Target, a Ruminococcus protein annotated as a PTS HPr component phosphorylation site: MFSVPVSIKDKKEMIDMFETLAHFPDTVMMLRNGDNTVDAHSLMGFFTIDEKMPIELLLESEPDDNLKQAISKFAFVNA

Starting nanobody, numbered sequentially along the chain: EVQLVESGGGLVQAGGSLRLSCVASGITDGLEFMAWYRQPPGNERDWVATILRRHTAYADSVKGRFTVSRDNAKNTLYLQMNSLEPEDTATYYCWDYLEEIWGQGTLVTVSS

Predicted starting complex, target first:
Amino acid sequence: MFSVPVSIKDKKEMIDMFETLAHFPDTVMMLRNGDNTVDAHSLMGFFTIDEKMPIELLLESEPDDNLKQAISKFAFVNA
Amino acid sequence: EVQLVESGGGLVQAGGSLRLSCVASGITDGLEFMAWYRQPPGNERDWVATILRRHTAYADSVKGRFTVSRDNAKNTLYLQMNSLEPEDTATYYCWDYLEEIWGQGTLVTVSS
Repeated sequence: MFSVPVSIKDKKEMIDMFETLAHFPDTVMMLRNGDNTVDAHSLMGFFTIDEKMPIELLLESEPDDNLKQAISKFAFVNA
Repeated sequence: EVQLVESGGGLVQAGGSLRLSCVASGITDGLEFMAWYRQPPGNERDWVATILRRHTAYADSVKGRFTVSRDNAKNTLYLQMNSLEPEDTATYYCWDYLEEIWGQGTLVTVSS
């Protein structure tokens, strides 16, 4: 299991993140936001995220190159 | 200044239909992430439906009966309500996620 910190500046970036992750519907991804963990593909779960608290993207395994590239604008992987 | 104004509420018989409108003024970023809530008399405000760009989600109690949609040219969010039941009686509010603002509400009364 991999945990990747997410860097989001505002609610607009939150919306862009949801749309980006929606391009990978077969990839199991969770968002952890404090004590709240939700399915990254769930619009209802996304609605419960507080962008003012730390957000982590949880993956079953190390992301492949396509996923790394897609999430690079809001998530730091391999540095 | 961004404002949301709901309209289209009224008195309707059970089994009837209404379409609610939420007109946004002062919009700077479009109606990307919007929601409908309702507050039954004497109760808390309950979530009804959400639209995020092309994605939609509905409360189980309204699935198959209510449809949320958007007309960006008119800066308007719609809620089509079909097969109305007395328990749908409430003041309906629209909410904008980005601006974090509510409309004033529009009352829907469904009589048996």

The site is mostly helical. The target's Met14, Ile15, Phe18, Leu43, Met44, Phe46 and Phe47 form a hydrophobic patch, bordered by positive Lys11 and Lys12 and negative Asp16 and Glu19. The nanobody starts with all three CDRs against this surface and framework Trp47 on the target's Met44. Every structure and binding effect described here is computed, and none is measured. Mutations are always in the binder, and each design is compared with the reference, the best design up to that point.

The first design combines F33M in CDR1 with L98V in CDR3. Phe33 lies against the target's Ile15, Leu43, Phe46 and Phe47, and Leu98 against Lys11 and Ile15. The predicted call is better, and both mutations enter the reference. Met33 keeps its predecessor's partners except Leu43, while Val98 moves to Lys12. Flexible methionine may fit the patch more easily than a rigid ring, though neither mutation is tested alone.

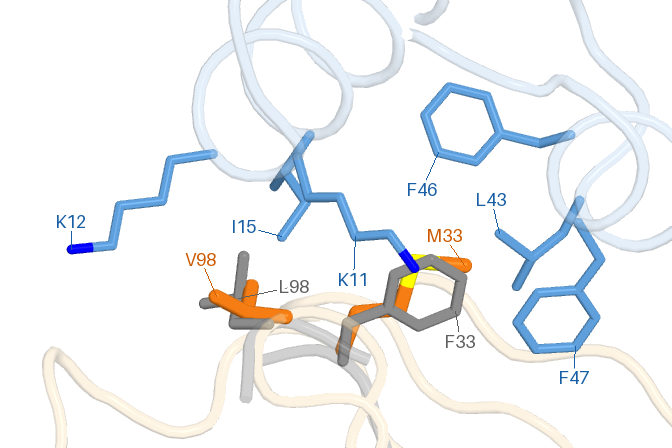
F33M and L98V near the target's Lys11, Lys12, Ile15 and Phe47, with old side chains gray, new ones orange and target residues blue. Throughout, dashed lines are the polar contacts of just the one model drawn; the text goes by what most predictions agree on, which may be fewer bonds.

R54W replaces a CDR2 arginine that has no stable target contact in this reference. The prediction is that it weakens binding. Trp54 rests on the target's Glu19 and hydrogen-bonds to it through the backbone, but the binder's Leu52 leaves Ile15 and Leu43. The loop may be trading hydrophobic burial for less useful contact at the rim.

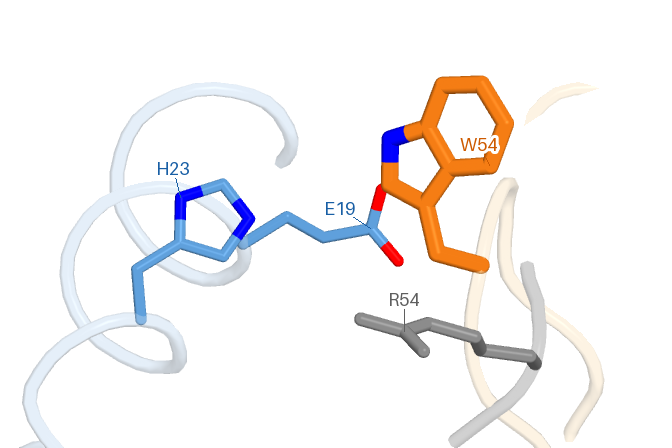
R54W beside the target's Glu19 and His23.

H55Y and Y97E come together. In CDR2, His55 touches the target's Phe18 and hydrogen-bonds to Glu19. In CDR3, Tyr97 contacts Lys11, Met14, Ile15 and Phe47, with a backbone hydrogen bond to Lys11. Introduced into the reference, the pair produces a predicted loss in binding. Tyr55 reaches Ala22 and Glu97 forms a salt bridge with Lys11, but both hydrogen bonds go, as does position 97's contact with Met14 and Ile15. Those losses may outweigh the gains here.

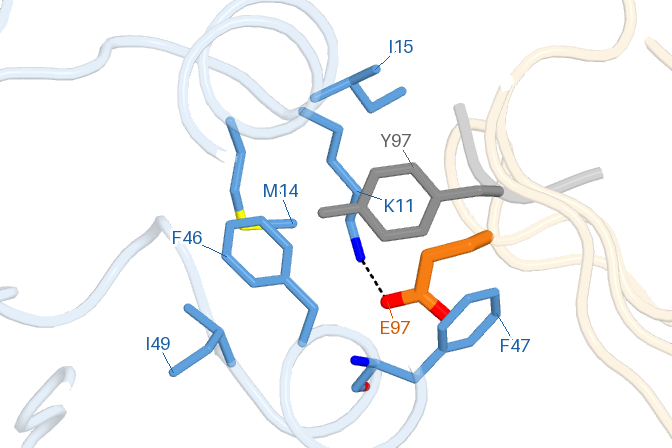
Y97E among the target's Lys11, Met14, Ile15 and Phe47.

T50A and L52I alter CDR2, where Thr50 meets the target's Leu43 and Phe47, and Leu52 meets Ile15, Phe18 and Leu43. The variant is predicted to bind more strongly than the reference, and both mutations are carried forward. Ala50 retains only Phe47, while Ile52 exchanges Ile15 for Phe47. A smaller residue at 50 may let the branched isoleucine settle against that ring, but the credit cannot be divided.

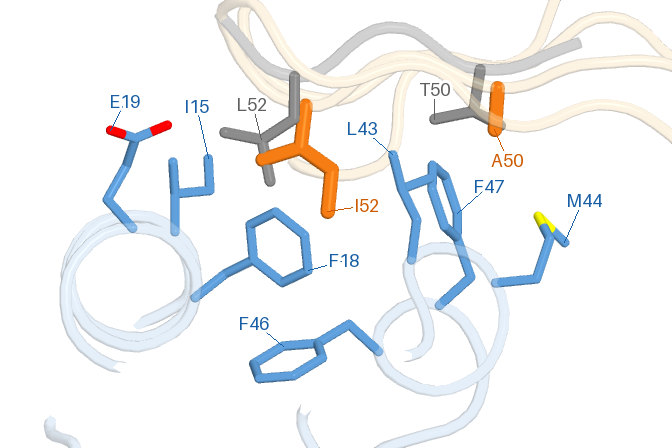
T50A and L52I facing the target's Ile15, Phe18, Leu43 and Phe47.

I51V and R53P also fall in CDR2. Ile51 only grazes the target's Leu43 and Phe47, whereas Arg53 lies along Ile15 and Glu19 and forms a salt bridge with Asp16. The model expects binding to fall sharply. Val51 makes no lasting contact, Pro53 keeps only Glu19, and the binder's Met33 leaves Phe46 and Phe47. The missing salt bridge and proline's backbone constraint are plausible causes, although I51V could contribute.

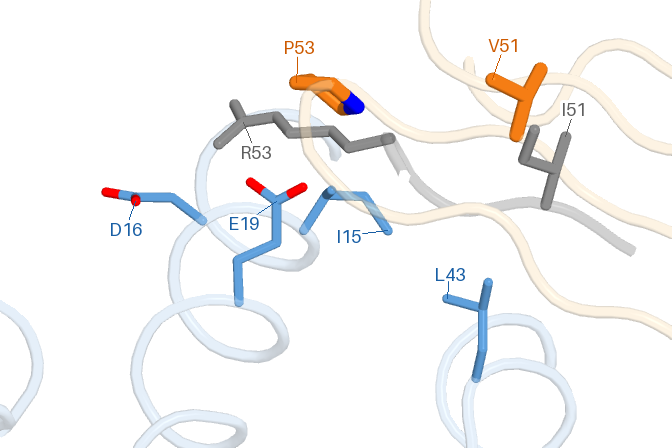
I51V and R53P near the target's Ile15, Asp16, Glu19 and Leu43.

R53Y changes that arginine alone, with its contacts to the target's Ile15, Asp16 and Glu19. Of the two designs, the better predicted binder is the reference, by a wide margin. The variant cannot be placed reliably on the target, so its contacts are unknown. Tyrosine's inability to form a salt bridge with Asp16 is a likely reason.

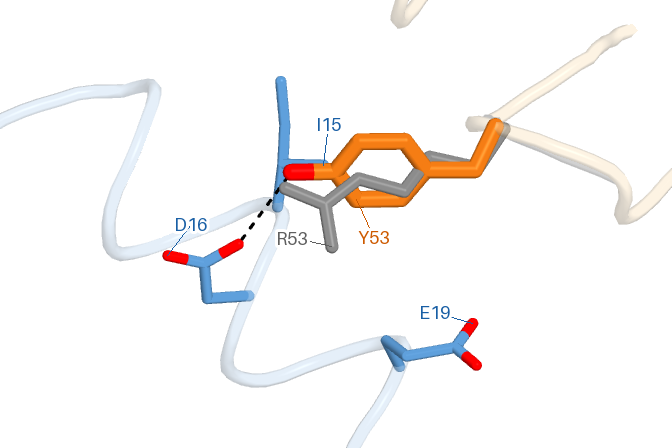
R53Y with the target's Ile15, Asp16 and Glu19.

W95V shrinks a CDR3 residue that rests on the target's Phe47. The predicted call is about the same, and Trp95 stays. Val95 loses that contact, while the binder's Met33 gains Met14 and Ile52 gains Ile15. Either the ring contributes little or nearby packing compensates.

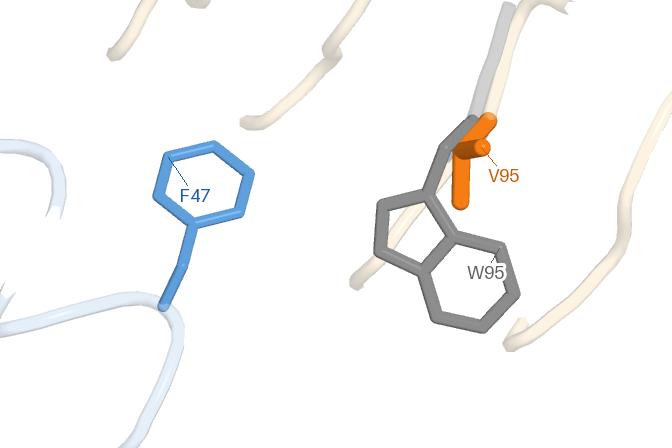
W95V beside the target's Phe47.

A35G removes a methyl group that also sits against the target's Phe47, at the end of CDR1. The computation suggests that this weakens binding. Gly35 hardly reaches the ring. The methyl probably fills a small space there, and glycine may also loosen the backbone.

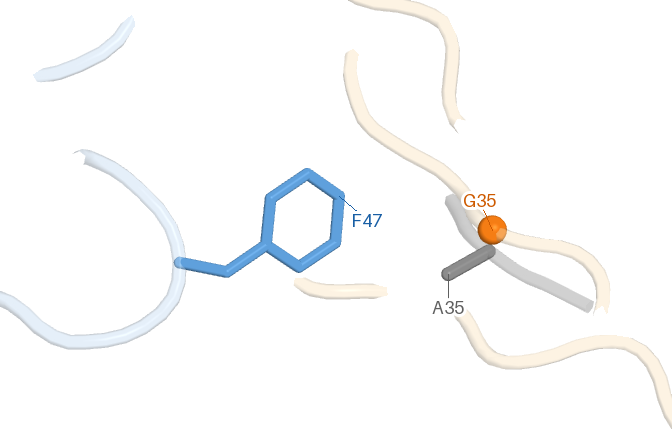
A35G beside the target's Phe47.

A35K and I52N replace Ala35, on the target's Phe47, and Ile52, on Phe18, Leu43 and Phe47. Together they produce a large predicted loss in binding. No dependable structure of the complex emerges. Either a charged lysine or a polar amide could be costly to bury against this hydrophobic surface.

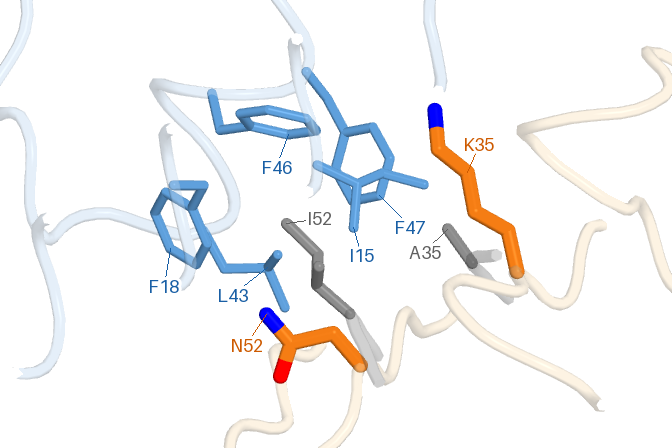
A35K and I52N at the target's Phe18, Leu43 and Phe47.

M34L is paired with R53Y. Met34 in CDR1 just brushes the target's Phe47, while Arg53 contacts Ile15, Asp16 and Glu19. The variant is predicted to bind far less strongly than the reference, and its placement is again uncertain. R53Y does this alone, so little can be learned about Leu34.

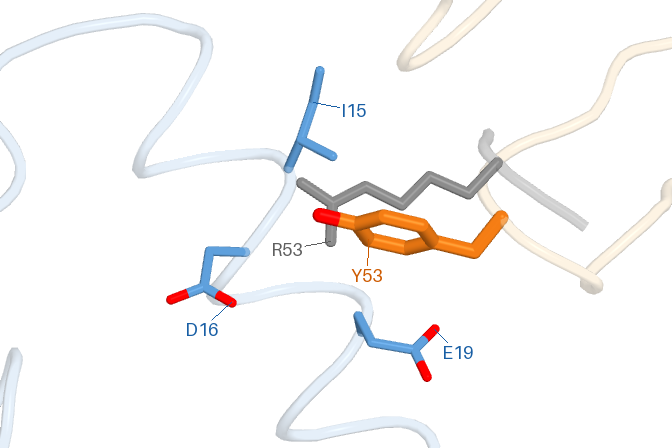
R53Y near the target's Ile15, Asp16 and Glu19.

Y97V replaces the tyrosine that now lies against the target's Lys11 and Phe47. The model expects binding to drop steeply. Val97 keeps both partners, and although the binder's Trp95 leaves Phe47, W95V suggests that loss is tolerable. The contacts do not explain so large an effect, though short valine may cover less of the surface.

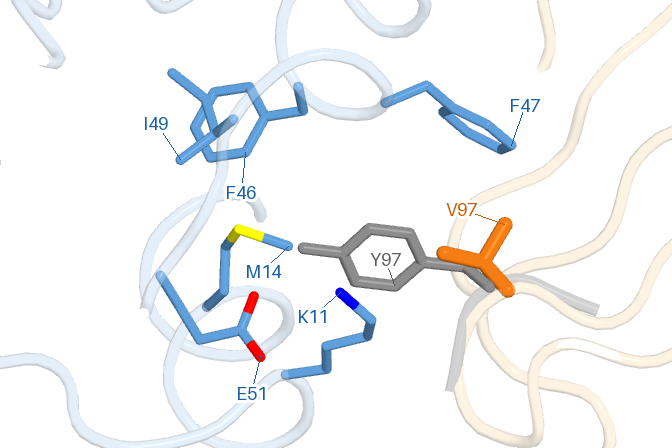
Y97V among the target's Lys11, Met14, Phe46 and Phe47.

H55Y is now tried alone, replacing the histidine that touches the target's Phe18 and hydrogen-bonds to Glu19. The better predicted binder is the variant, which becomes the reference. Tyr55 gives up the hydrogen bond but spans Phe18, Ala22 and Leu43. The larger ring probably covers more of the patch's nonpolar edge.

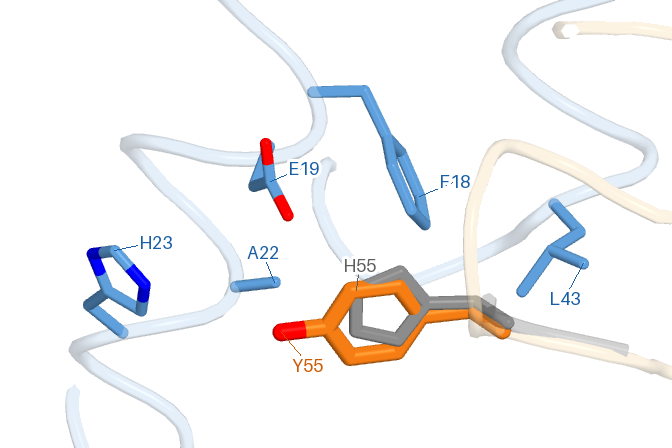
H55Y with the target's Phe18, Glu19, Ala22 and Leu43.

D29N is combined with Y97V. Asp29 in CDR1 forms a salt bridge with the target's Lys12, and Tyr97 contacts Lys11 and Phe47. The predicted call is worse. Neutral Asn29 has no persistent contact, Val97 keeps both partners, and the binder's Tyr55 leaves Leu43. Valine is already unfavorable alone in the previous reference, so the cost of the lost salt bridge is unclear.

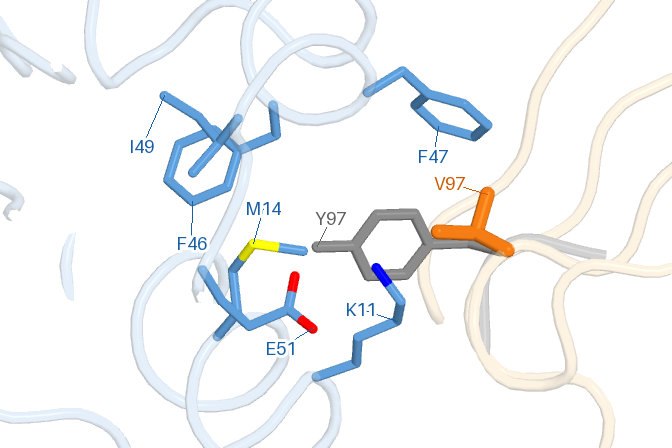
Y97V near the target's Lys11, Phe46 and Phe47.

Y97E by itself changes the same tyrosine on the target's Lys11 and Phe47. The prediction is that it strengthens binding, and it joins the reference. Glu97 keeps both contacts and adds a salt bridge with Lys11, while the binder's Asp29 loses its bridge to Lys12. Glutamate offers reach and a complementary charge, both of which valine lacks. H55Y and Y97E are unfavorable as a pair before T50A and L52I arrive, so their value appears to depend on the surrounding packing.

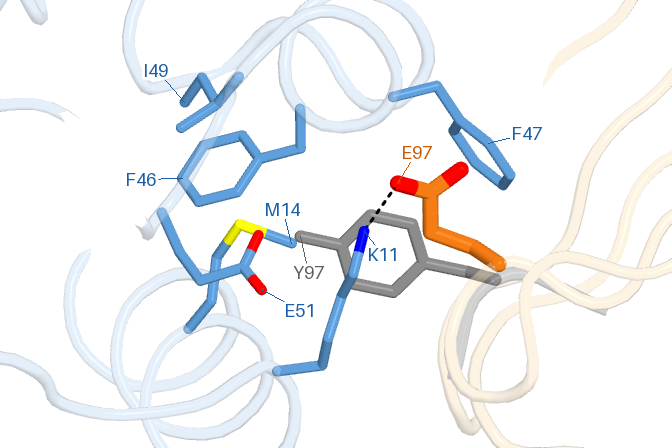
Y97E with the target's Lys11, Phe47 and Glu51.

M33N and T56I change Met33, which lies against the target's Met14, Ile15, Phe46 and Phe47, and Thr56 in CDR2, which skims Leu43. Introduced into the reference, they produce a large predicted loss in binding. The model finds no trustworthy arrangement for the complex. A short polar residue amid the hydrophobic patch is the likelier cause, but T56I is not excluded.

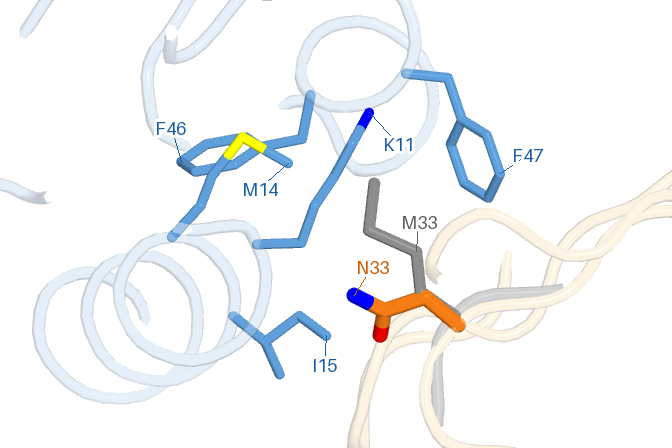
M33N, overlaid on the earlier design's pose, near the target's Met14, Ile15, Phe46 and Phe47.

M34T and I52T replace Met34, at the fringe of the target's Phe47, and Ile52, which now contacts Ile15, Phe18, Leu43 and Phe47. The variant is predicted to bind much less strongly. Thr34 remains marginal, while Thr52 hydrogen-bonds to Glu19 and keeps only Leu43 of the hydrophobic partners. The new bond probably cannot repay the lost packing, and Thr34 may also disturb the nanobody's core.

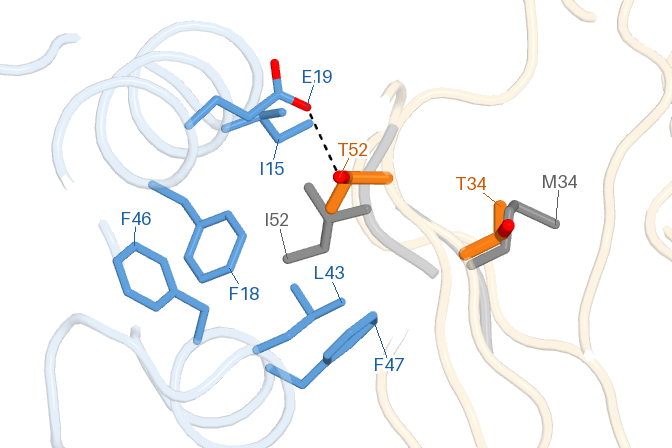
M34T and I52T near the target's Phe18, Glu19, Leu43 and Phe47.

R53Y returns in the current reference, where Arg53 touches the target's Ile15 and forms salt bridges with Asp16 and Glu19, despite sitting near positive Lys12. The model expects binding to fall a long way. Tyr53 rests on Ile15 and Glu19, but the salt bridges are gone. Packing alone appears to be a poor substitute for charge pairing here.

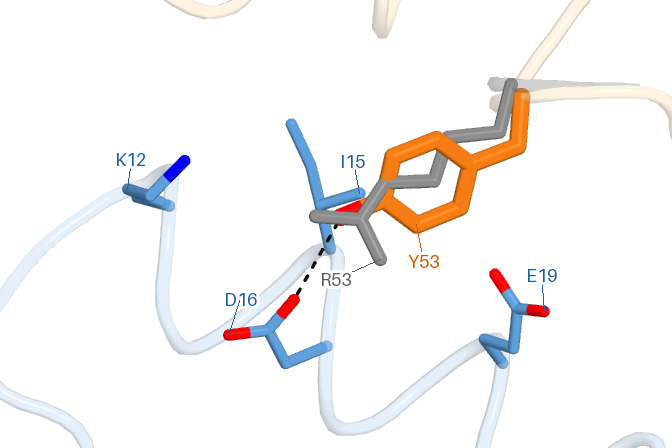
R53Y among the target's Lys12, Ile15, Asp16 and Glu19.

A35Y and R53M replace the alanine on the target's Phe47 and the arginine paired with Asp16 and Glu19. The reference is by far the better predicted binder. The variant has no reliable bound structure. Tyrosine may crowd the space at 35, and methionine has no charge to offer the acids, so either could be responsible.

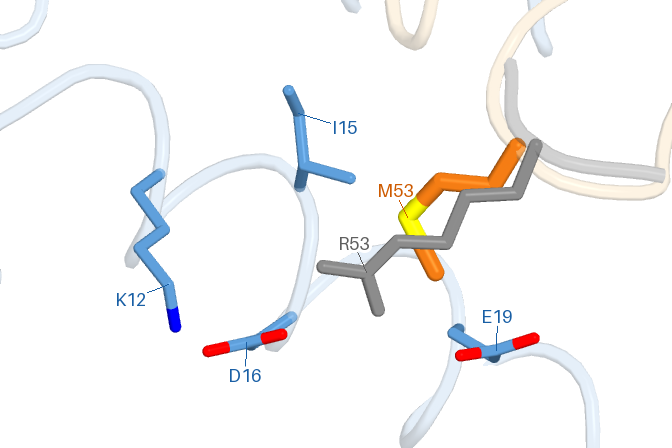
R53M, overlaid on the earlier design's pose, near the target's Ile15, Asp16 and Glu19.

I52L restores the starting residue where Ile52 contacts the target's Ile15, Phe18, Leu43 and Phe47. The predicted call is no real difference, and isoleucine stays. Leu52 keeps those partners except Phe47, and the binder's Ala50 gains Leu43. Either aliphatic isomer seems able to fill this space.

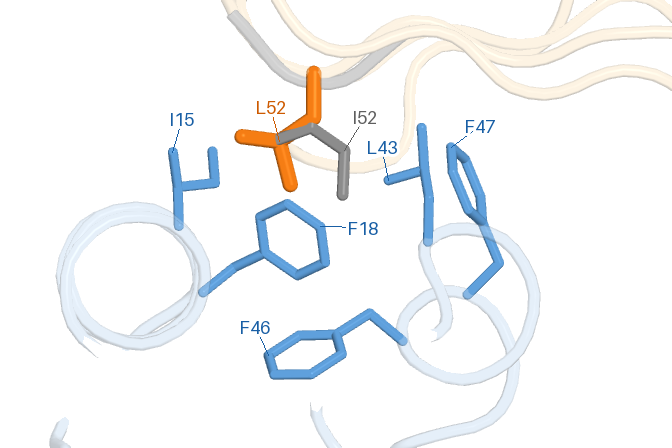
I52L facing the target's Ile15, Phe18, Leu43 and Phe47.

The best design overall carries F33M, T50A, L52I, H55Y, Y97E and L98V. Its interface is modelled with confidence, and it is predicted to bind far better than the start.

Its sequence: EVQLVESGGGLVQAGGSLRLSCVASGITDGLEMMAWYRQPPGNERDWVAAIIRRYTAYADSVKGRFTVSRDNAKNTLYLQMNSLEPEDTATYYCWDEVEEIWGQGTLVTVSS

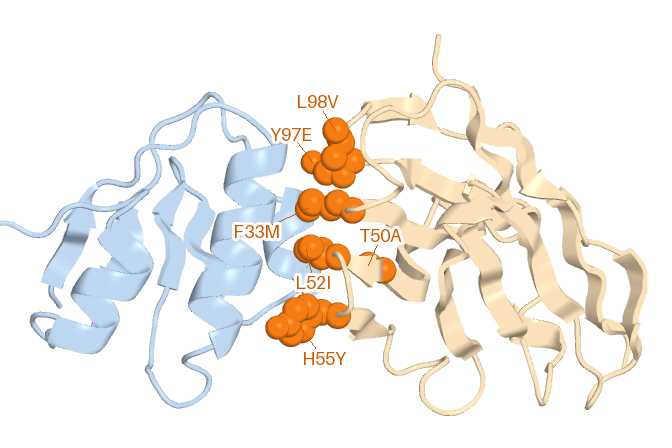
The final complex, with the target pale blue, the binder pale orange and side chains that differ from the start as orange spheres.

The predictions favor a binder that covers the hydrophobic patch and pairs with the charges at its edges. In the center, that means methionine at binder position 33, isoleucine or leucine at 52, and small alanines at 35 and 50 against the target's Phe47. Tyrosine at 55 extends the cover over Phe18 and Ala22, while the tryptophan at 95 appears replaceable. At the edges, the predictions favor Arg53 opposite the target's Asp16 and Glu19, and Glu97 opposite Lys11, with Tyr55 and Glu97 helping only once Ala50 and Ile52 are present.

The clearest thing to avoid is replacing Arg53, since every design that does so is predicted to bind far worse. Glycine at 35, tryptophan at 54 and valine at 97 are also disfavored. Polar residues at 33 or 52 and large ones at 35 look risky too, although that evidence comes only from paired mutations.